# Fitting a nanobody to a DUF1971 domain

How can a binder cover a greasy surface while accommodating the charges beside it? This site on a DUF1971 domain-containing protein from Pseudomonadota sets aromatic and aliphatic side chains next to lysines and an exposed stretch of backbone, so shape, charge and hydrogen bonding all come into play.

Target sequence: MTAPYKSTPQFTENSLPDALRNAHNTKEGVWGLLVVEEGTVRLVFHDPARTIHVRPDQPAVIPPQAIHHVEIDGPMRMHVEFYQSEPSPPVA

Starting nanobody: EVQLVESGGGLVQPGRSLTLSCAASGFTIENYLLGWYRQAPGKQRELVAAILDEFIYYADSVKGRFTISRDNAKNSIYLQMNSLRPEDTALYYCAAHDPETKRTYWGQGTQVTVSS

Modelled complex:
Amino acid sequence: MTAPYKSTPQFTENSLPDALRNAHNTKEGVWGLLVVEEGTVRLVFHDPARTIHVRPDQPAVIPPQAIHHVEIDGPMRMHVEFYQSEPSPPVA
Amino acid sequence: EVQLVESGGGLVQPGRSLTLSCAASGFTIENYLLGWYRQAPGKQRELVAAILDEFIYYADSVKGRFTISRDNAKNSIYLQMNSLRPEDTALYYCAAHDPETKRTYWGQGTQVTVSS
């Protein structure tokens, strides 16, 4: 897996901006990889509606321009990595 | 010495367009949550559009009409406002928010007035 060309800062349940808790998307051609370091988050896609529970051992792919938001139920740490092609997270 | 300076506001008729600009100094904008907010008289300030890295957000009231962008080389943020309506009348602020420290830097605002 190639390295991301850009990453967000680390977010916690106290620092995740409201903009990311509301419907948003990546730019055209930009893939995201939601990486959870501690805790869990729900990655909620809007069309089609789908919820992924993201855990530290299972990062989640965010396709280009996919409308989504993040929901949090407790303490967590996460960040998002950006790629110009679909990332292939490690599998067992 | 952190500064955000907005420009490009004015009085325009409904249906017209304006481009707002925000020049940042004293920091590089690349890793900040960058946003445009607006505040109409007697109303609370509201987030209109935001960009963080490759993520883009728009308030429902402006989707399809407004476009946020940035130019890292010019350390500047922009808001293209098309199909302006009287309800877009407000003082528009550029803001840069550091999610790690929760520090937010604000500009002084630029007035946009949409009136016949």
């Amino acid at each position: 897996m190639t390295a991301p060309y850009k990453s967000t800062p680390q977010f916690t349940e106290n620092s995740l901006p409201d903009a990311l808790r509301n419907a948003h998307n990546t730019k055209e051609g930009v893939w995201g990889l939601l990486v959870v370091e501690e805790g869990t988050v729900r990655l909620v896609f809007h069309d089609p509606a789908r919820t992924i529970h993201v855990r530290p051992d299972q990062p989640a792919v965010i396709p280009p321009q996919a409308i989504h938001h993040v929901e949090i139920d407790g303490p967590m740490r996460m960040h998002v990595e950006f790629y110009q092609s679909e990332p292939s997270p490690p599998v067992a | 010495e952190v500064q955000l300076v907005e420009s490009g506001g004015g009085l325009v008729q409904p249906g017209r367009s304006l481009t707002l600009s925000c020049a940042a100094s004293g920091f590089t904008i690349e890793n900040y949550l960058l946003g445009w907010y607006r505040q109409a008289p007697g109303k609370q300030r509201e987030l209109v559009a935001a960009i963080l890295d490759e993520f883009i957000y728009y308030a429902d009231s402006v989707k399809g009409r407004f476009t946020i962008s940035r130019d890292n080389a010019k350390n500047s943020i922009y808001l293209q406002m098309n199909s302006l309506r009287p309800e877009d009348t407000a003082l528009y602020y550029c803001a840069a928010h550091d999610p790690e420290t929760k520090r937010t830097y604000w500009g002084q605002g630029t007035q946009v007035t949409v009136s016949s």

All structures and outcomes here are predictions from a model, and none has been checked by experiment. Residues are numbered sequentially along each chain, without an antibody numbering scheme. Each variant edits the nanobody and is compared with its parent, the best design up to that point.

## The CDR2 loop and the surface beneath it

Problem: In the binder, Glu30 of CDR1 grazes target Lys6. Glu54 of CDR2 packs against target Tyr5, Val30 and Phe82, hydrogen-bonds to Tyr5, and holds Lys27 through both a salt bridge and a backbone hydrogen bond. What happens when Glu30Ile and Glu54Ser are combined?

Solution: The variant ranks worse, and the model cannot place it reliably. Losing the salt bridge is a plausible cause, although the two edits cannot be judged separately.

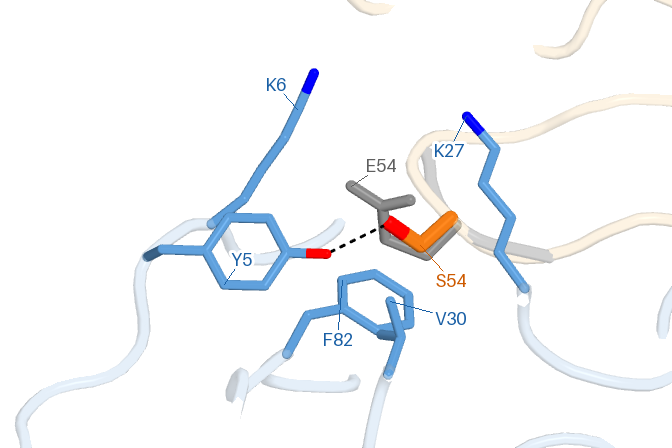
Glu54Ser is shown with the old side chain in gray, the new one in orange, and target Tyr5, Lys6, Lys27, Val30 and Phe82 in blue. The close-ups each come from a single predicted structure, whose polar contacts are dashed; the discussion ignores those that don't recur across predictions.

Problem: Binder Phe55 occupies a pocket formed by target Leu20, His24, Thr26, His68, Val80 and Phe82. How does Phe55Glu fare?

Solution: Predicted binding is reduced, and no dependable arrangement emerges. The pocket has polar members, but they probably cannot repay the cost of stripping water from a carboxylate.

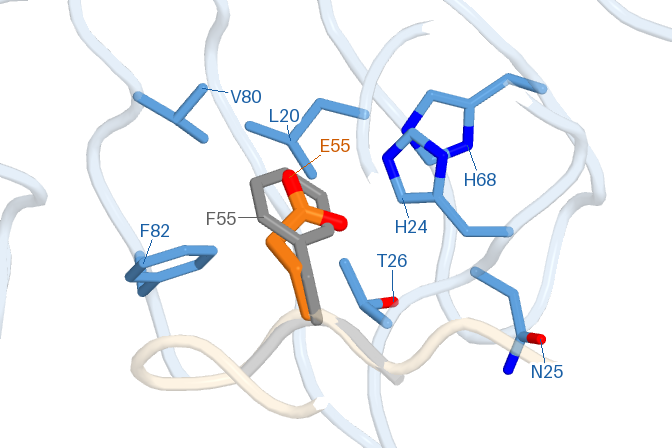
Phe55Glu is shown among target Leu20, His24, Thr26, His68, Val80 and Phe82.

Problem: Binder Glu54 touches the rings of target Tyr5 and Phe82 as well as the charge of Lys27. What does Glu54Tyr do?

Solution: It is predicted to be severely damaging. The geometry is uncertain, but a bulky neutral ring seems a poor substitute for an acid beside a lysine.

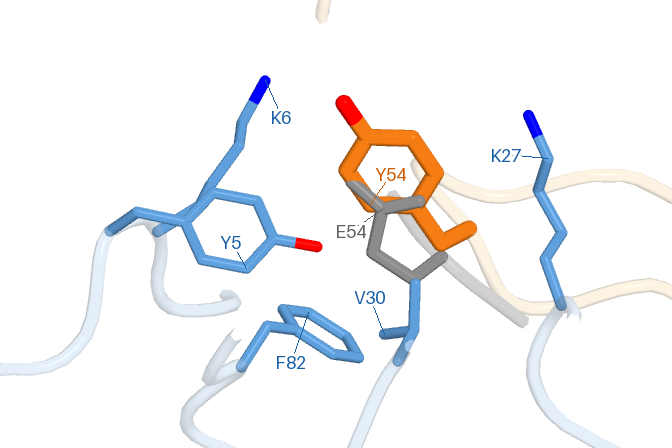
Glu54Tyr is shown beside target Tyr5, Lys6, Lys27, Val30 and Phe82.

Problem: Glu54Val puts a small hydrophobic side chain in the same spot, by target Val30, Phe82 and Lys27. How does it compare with the parent?

Solution: It ranks far worse and has no trustworthy placement. Since small and large replacements both suffer, the missing charge is a likelier explanation than crowding alone.

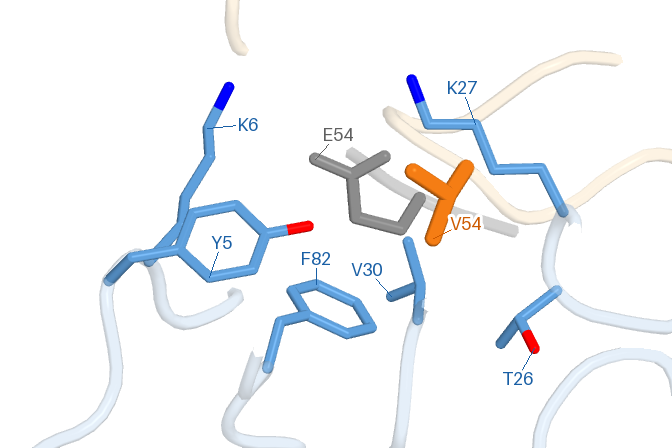
Glu54Val is shown with target Tyr5, Lys6, Thr26, Lys27, Val30 and Phe82.

Problem: Binder Leu52 rests against target Phe11. What follows from giving that ring an aromatic neighbor with Leu52Tyr?

Solution: The variant is a poorer predicted binder. Its position on the target is unresolved, so it is only an inference that tyrosine is too large or rigid here.

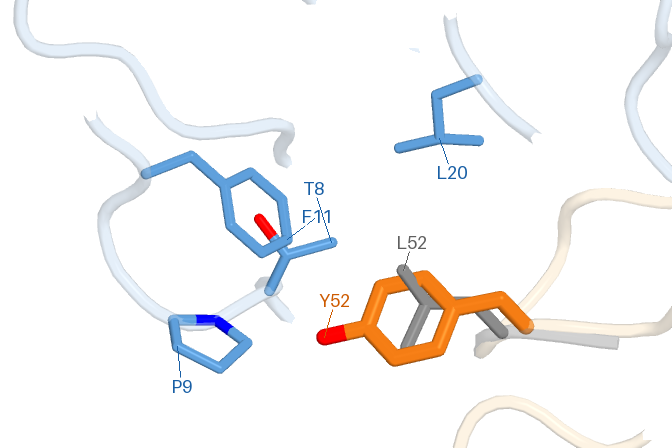
Leu52Tyr is shown near target Thr8, Pro9, Phe11 and Leu20.

## Along the target's strand edge

Problem: Binder Ile56 makes a backbone hydrogen bond with target Asn25 and leans on Lys27. What is the effect of Ile56Glu, which brings an acid near that lysine?

Solution: Predicted binding is essentially unchanged, and the parent stays. The backbone bond survives, but the packing on Lys27 goes and no salt bridge appears. Opposite charges do not necessarily pair just because they are nearby.

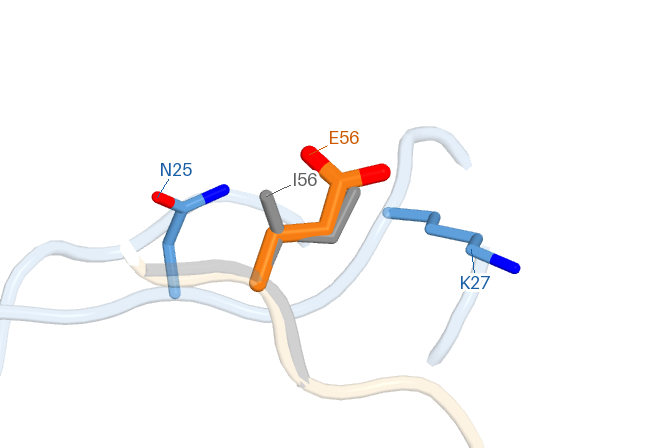
Ile56Glu is shown with target Asn25 and Lys27.

Problem: Binder Tyr57 lies against target Asn22. What happens when Tyr57Phe removes its hydroxyl?

Solution: The edit is predicted to be tolerated, ranking about level with the parent, and is not kept. Phe57 contacts target Ala19 and Asn22, which suggests that the ring does the useful work.

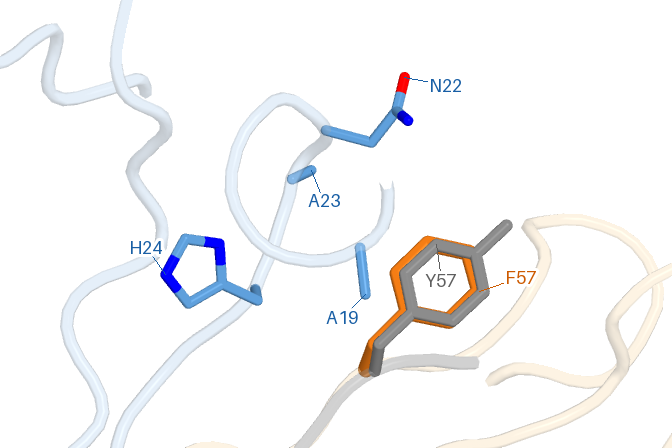
Tyr57Phe is shown beside target Ala19, Asn22, Ala23 and His24.

Problem: Phe55His changes the ring in the pocket around target Leu20 and Phe82, while Ile56Leu reshapes the side chain on target Lys27. How does the pair rank?

Solution: It ranks far worse, and the model settles on no convincing complex. Burying a more polar ring may be costly, though this variant alone cannot assign the blame.

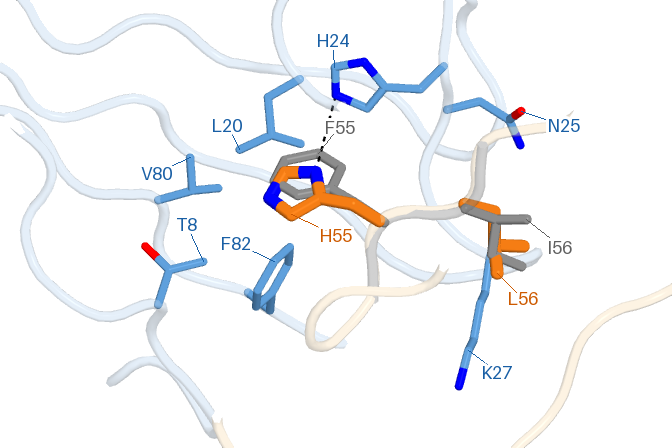
Phe55His and Ile56Leu are shown with target Leu20, His24, Asn25, Lys27, Val80 and Phe82.

Problem: Binder Ile56 still sits against target Asn25 and Lys27. What does Ile56Leu do by itself?

Solution: Predicted binding is improved, and this variant becomes the parent. Leu56 keeps the same backbone bond and packing partner, so the contacts do not explain the gain. The result does point to His55 as the likely liability in the preceding pair.

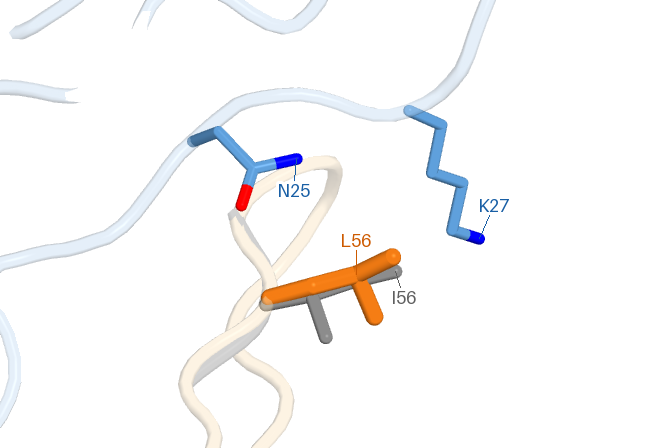
Ile56Leu is shown against target Asn25 and Lys27.

## The flanks of CDR2

Problem: Binder Leu52 touches target Phe11, while binder Asp53 lies against target Lys6, Thr8 and Phe82 and forms a salt bridge with Lys6. What comes of Leu52Ile together with Asp53Val?

Solution: The variant is a far better predicted binder, and both edits are carried forward. Ile52 now meets target Pro17 and Leu20, and Val53 keeps the aspartate's packing partners without the salt bridge. Elsewhere in the binder, Phe55 reaches target Ile62, Pro99 shifts from target Phe11 to Pro9, and Glu54 loses its hydrogen bond to target Tyr5. Valine may suit the surface of Phe82 better than a partly buried acid, but neither edit can take sole credit.

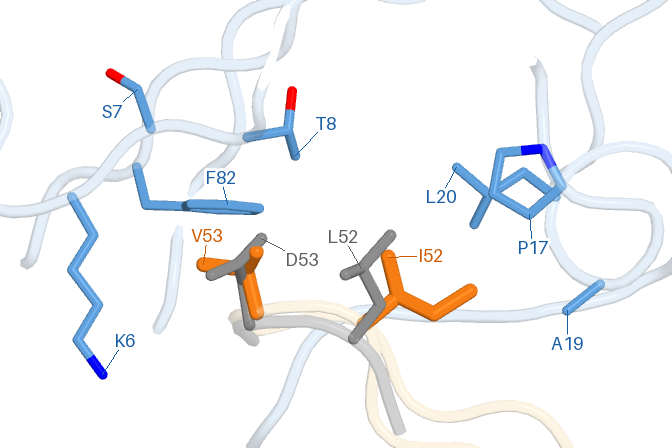
Leu52Ile and Asp53Val are shown with target Lys6, Thr8, Pro17, Leu20 and Phe82.

Problem: In this parent, Tyr57 covers target Ala19 and Asn22. How does the smaller, polar side chain of Tyr57Asn fare?

Solution: The edit is predicted to destabilize the complex. Asn57 gains a hydrogen bond to the backbone of target Ala23 but gives up the ring's packing, and several other contacts shift. A bond that competes with water is probably worth less than the surface that tyrosine or phenylalanine covers.

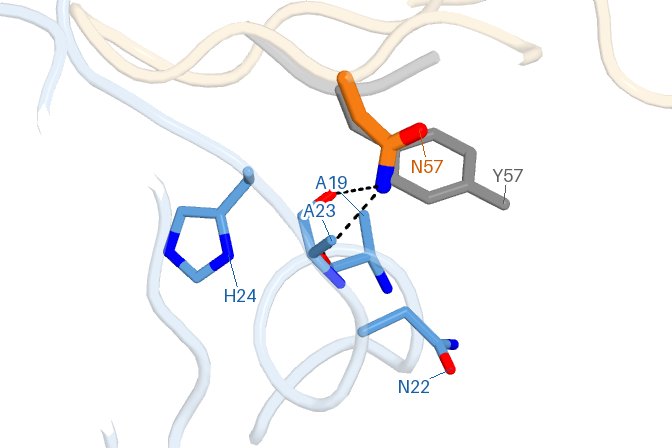
Tyr57Asn is shown near target Ala19, Asn22, Ala23 and His24.

Problem: Binder Glu54 now forms salt bridges with target Lys6 and Lys27, and Pro99 of CDR3 touches target Pro9. What results from Glu54Tyr with Pro99Phe?

Solution: The pair ranks worse. Tyr54 keeps the backbone bond to Lys27 and much of the packing, but loses the salt bridges. Phe99 contacts target Pro9 and Phe11, and binder Glu30 pairs with Lys6. These gains apparently do not offset the missing acid, and the effect of Phe99 alone remains unknown.

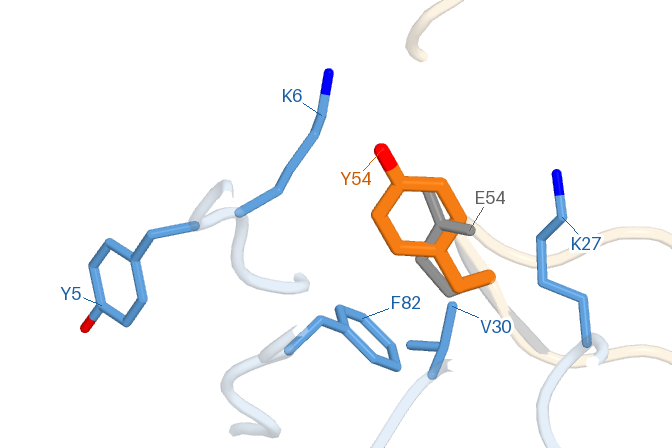
Glu54Tyr is shown among target Tyr5, Lys6, Lys27, Val30 and Phe82.

Problem: Binder Leu56 bonds to the backbone of target Asn25 and rests on Lys27, while Tyr57 covers target Ala19 and Asn22. What do Leu56Lys and Tyr57Pro do together?

Solution: Predicted binding is sharply reduced. Lys56 only brushes target His24 and Asn25, without the backbone bond, and Pro57 sits on Ala19 and His24. Binder Glu54 regains its bond to target Tyr5 but loses both its backbone bond and its salt bridge to Lys27. Proline may distort the strand pairing, the new lysine may repel Lys27, or both.

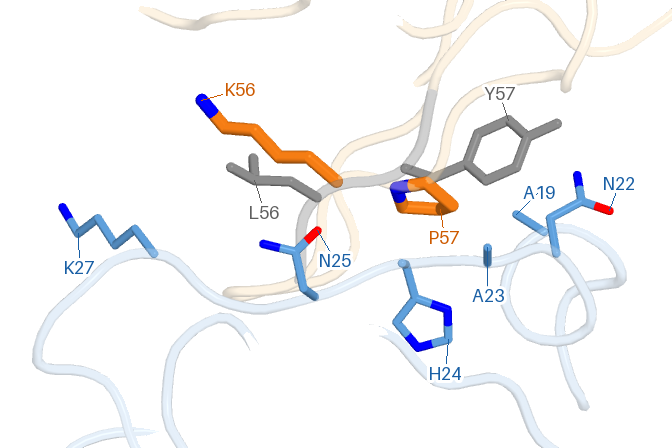
Leu56Lys and Tyr57Pro are shown with target Ala19, Asn22, His24, Asn25 and Lys27.

## The pocket and its rim

Problem: Binder Phe55 contacts target Leu20, His24, Thr26, Ile62, His68, Val80 and Phe82. What happens when Phe55Leu trades its ring for an aliphatic side chain?

Solution: Predicted binding is about the same, and the parent retains Phe55. Leu55 reaches only Leu20, His24 and Phe82, while neighboring contacts rearrange, with binder Val53 picking up target Ser7. A nonpolar occupant that fits seems to matter more than aromaticity.

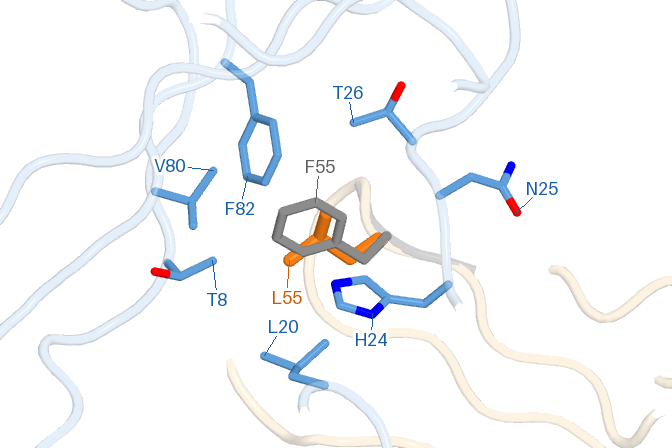
Phe55Leu is shown among target Leu20, His24, Thr26, Val80 and Phe82.

Problem: Binder Ile52 meets target Pro17 and Leu20, and Val53 meets target Lys6, Thr8 and Phe82. How does Ile52Trp combined with Val53Ser rank?

Solution: It ranks far worse, leaving no reliable structure to inspect. Tryptophan may crowd the site, as tyrosine perhaps does at the same position, and serine offers less nonpolar surface than valine. Either could contribute.

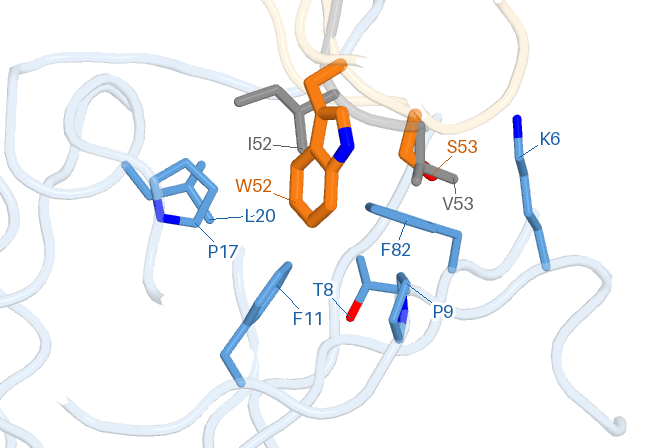
Ile52Trp and Val53Ser are shown with target Lys6, Thr8, Phe11, Pro17, Leu20 and Phe82.

Problem: The pocket around binder Phe55 includes target His24 and His68 alongside its hydrophobic walls. What does Phe55His do as a single edit?

Solution: It is predicted to be damaging. His55 touches target Leu20, His24 and Phe82, just as the tolerated leucine does. With the partners alike, the difference probably lies in the cost of burying histidine's polar nitrogens.

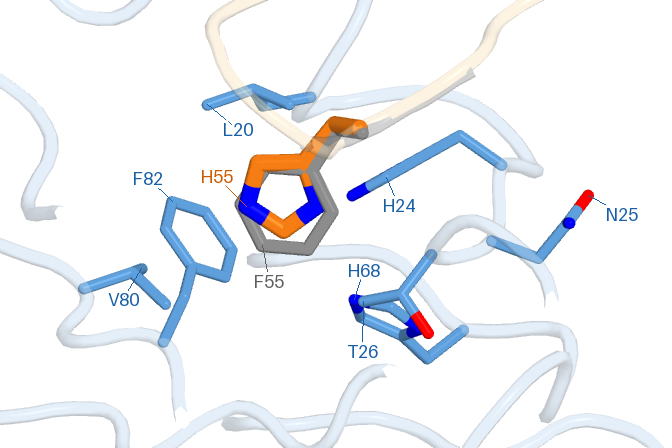
Phe55His is shown with target Leu20, His24, Thr26, His68, Val80 and Phe82.

Problem: Binder Glu54 pairs with target Lys6 and Lys27 while lying against Tyr5, Val30 and Phe82. What is the effect of Glu54Ile?

Solution: The variant is a much poorer predicted binder. Ile54 still contacts Lys6, Lys27, Val30 and Phe82, but the salt bridges and the backbone bond to Lys27 are gone. As with the other replacements here, packing appears unable to stand in for the glutamate's polar interactions.

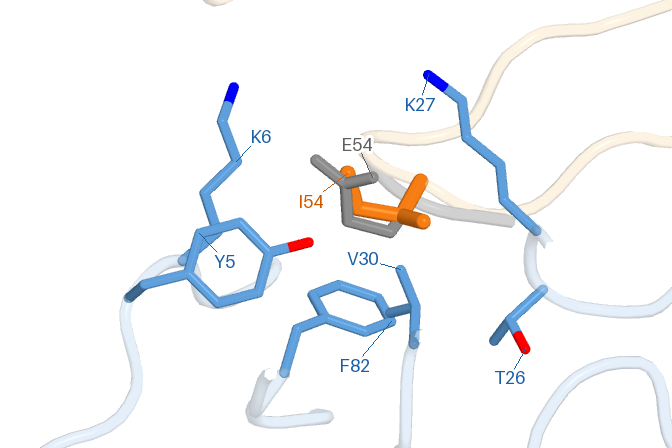
Glu54Ile is shown beside target Tyr5, Lys6, Lys27, Val30 and Phe82.

Problem: Binder Phe55 extends past target Leu20 and Phe82 to touch Ile62 and His68. How does the larger ring of Phe55Trp fare?

Solution: It is predicted to destabilize the complex greatly. Trp55 hydrogen-bonds to target His68 and adds Thr8, but no longer touches Ile62, and binder Ile52 loses target Pro17. The contacts alone hardly explain so large a drop, though an oversized ring may strain the fit of the loop.

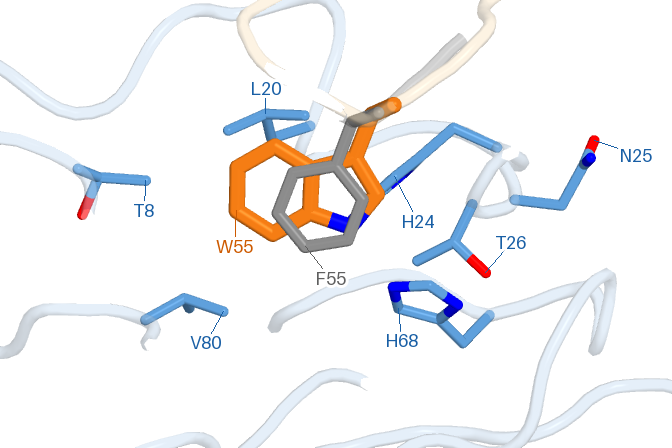
Phe55Trp is shown among target Thr8, Leu20, His24, Thr26, His68 and Val80.

## The CDR1 side of the interface

Problem: Binder Leu33, in CDR1, makes only glancing contact with target Pro17 in this parent. What does Leu33Phe do?

Solution: The edit is predicted to be advantageous and is kept. Phe33 lies against target Pro9, Phe11 and Pro17, probably because its broad ring spans a nonpolar patch that leucine scarcely reaches. Binder Phe55 loses its contact with target Ile62, and framework Arg70 of the binder is no longer close to the like charge of target Lys6.

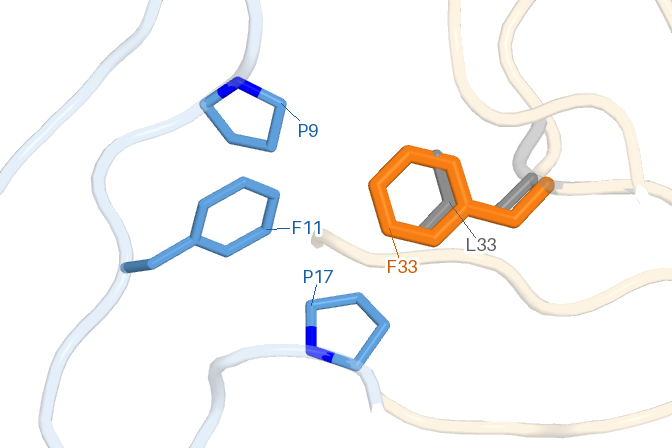
Leu33Phe is shown with target Pro9, Phe11 and Pro17.

## The whole interface

The best design carries Leu33Phe, Leu52Ile, Asp53Val and Ile56Leu. It ranks far better than the starting nanobody, and its interface is predicted with confidence.

Final sequence: EVQLVESGGGLVQPGRSLTLSCAASGFTIENYFLGWYRQAPGKQRELVAAIIVEFLYYADSVKGRFTISRDNAKNSIYLQMNSLRPEDTALYYCAAHDPETKRTYWGQGTQVTVSS

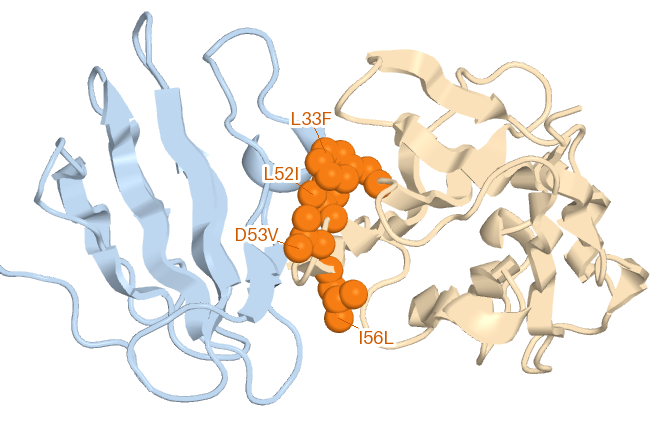
The final complex is shown with the target in pale blue, the binder in pale orange, and the side chains that differ from the start as orange spheres.

The predictions favor an interface carried by CDR2, with an acid next to a hydrophobic anchor. Binder position 54 needs glutamate, among the residues tried, to pair with target Lys6 and Lys27. Position 55 needs phenylalanine or leucine for the pocket around target Leu20, His24 and Phe82. The backbones of positions 54 and 56 should stay bonded to target Lys27 and Asn25.

Around that core, the model prefers isoleucine and valine as a pair at binder positions 52 and 53, leucine at 56, and tyrosine or phenylalanine at 57. Phenylalanine at 33 extends the interface across target Pro9, Phe11 and Pro17.

The predictions argue against neutral replacements for Glu54, against charged, polar or oversized residues at 55, against large aromatics at 52, and against asparagine at 57 or the combination of Lys56 and Pro57. A new hydrogen bond is no guarantee of better predicted binding when it comes at the expense of fit.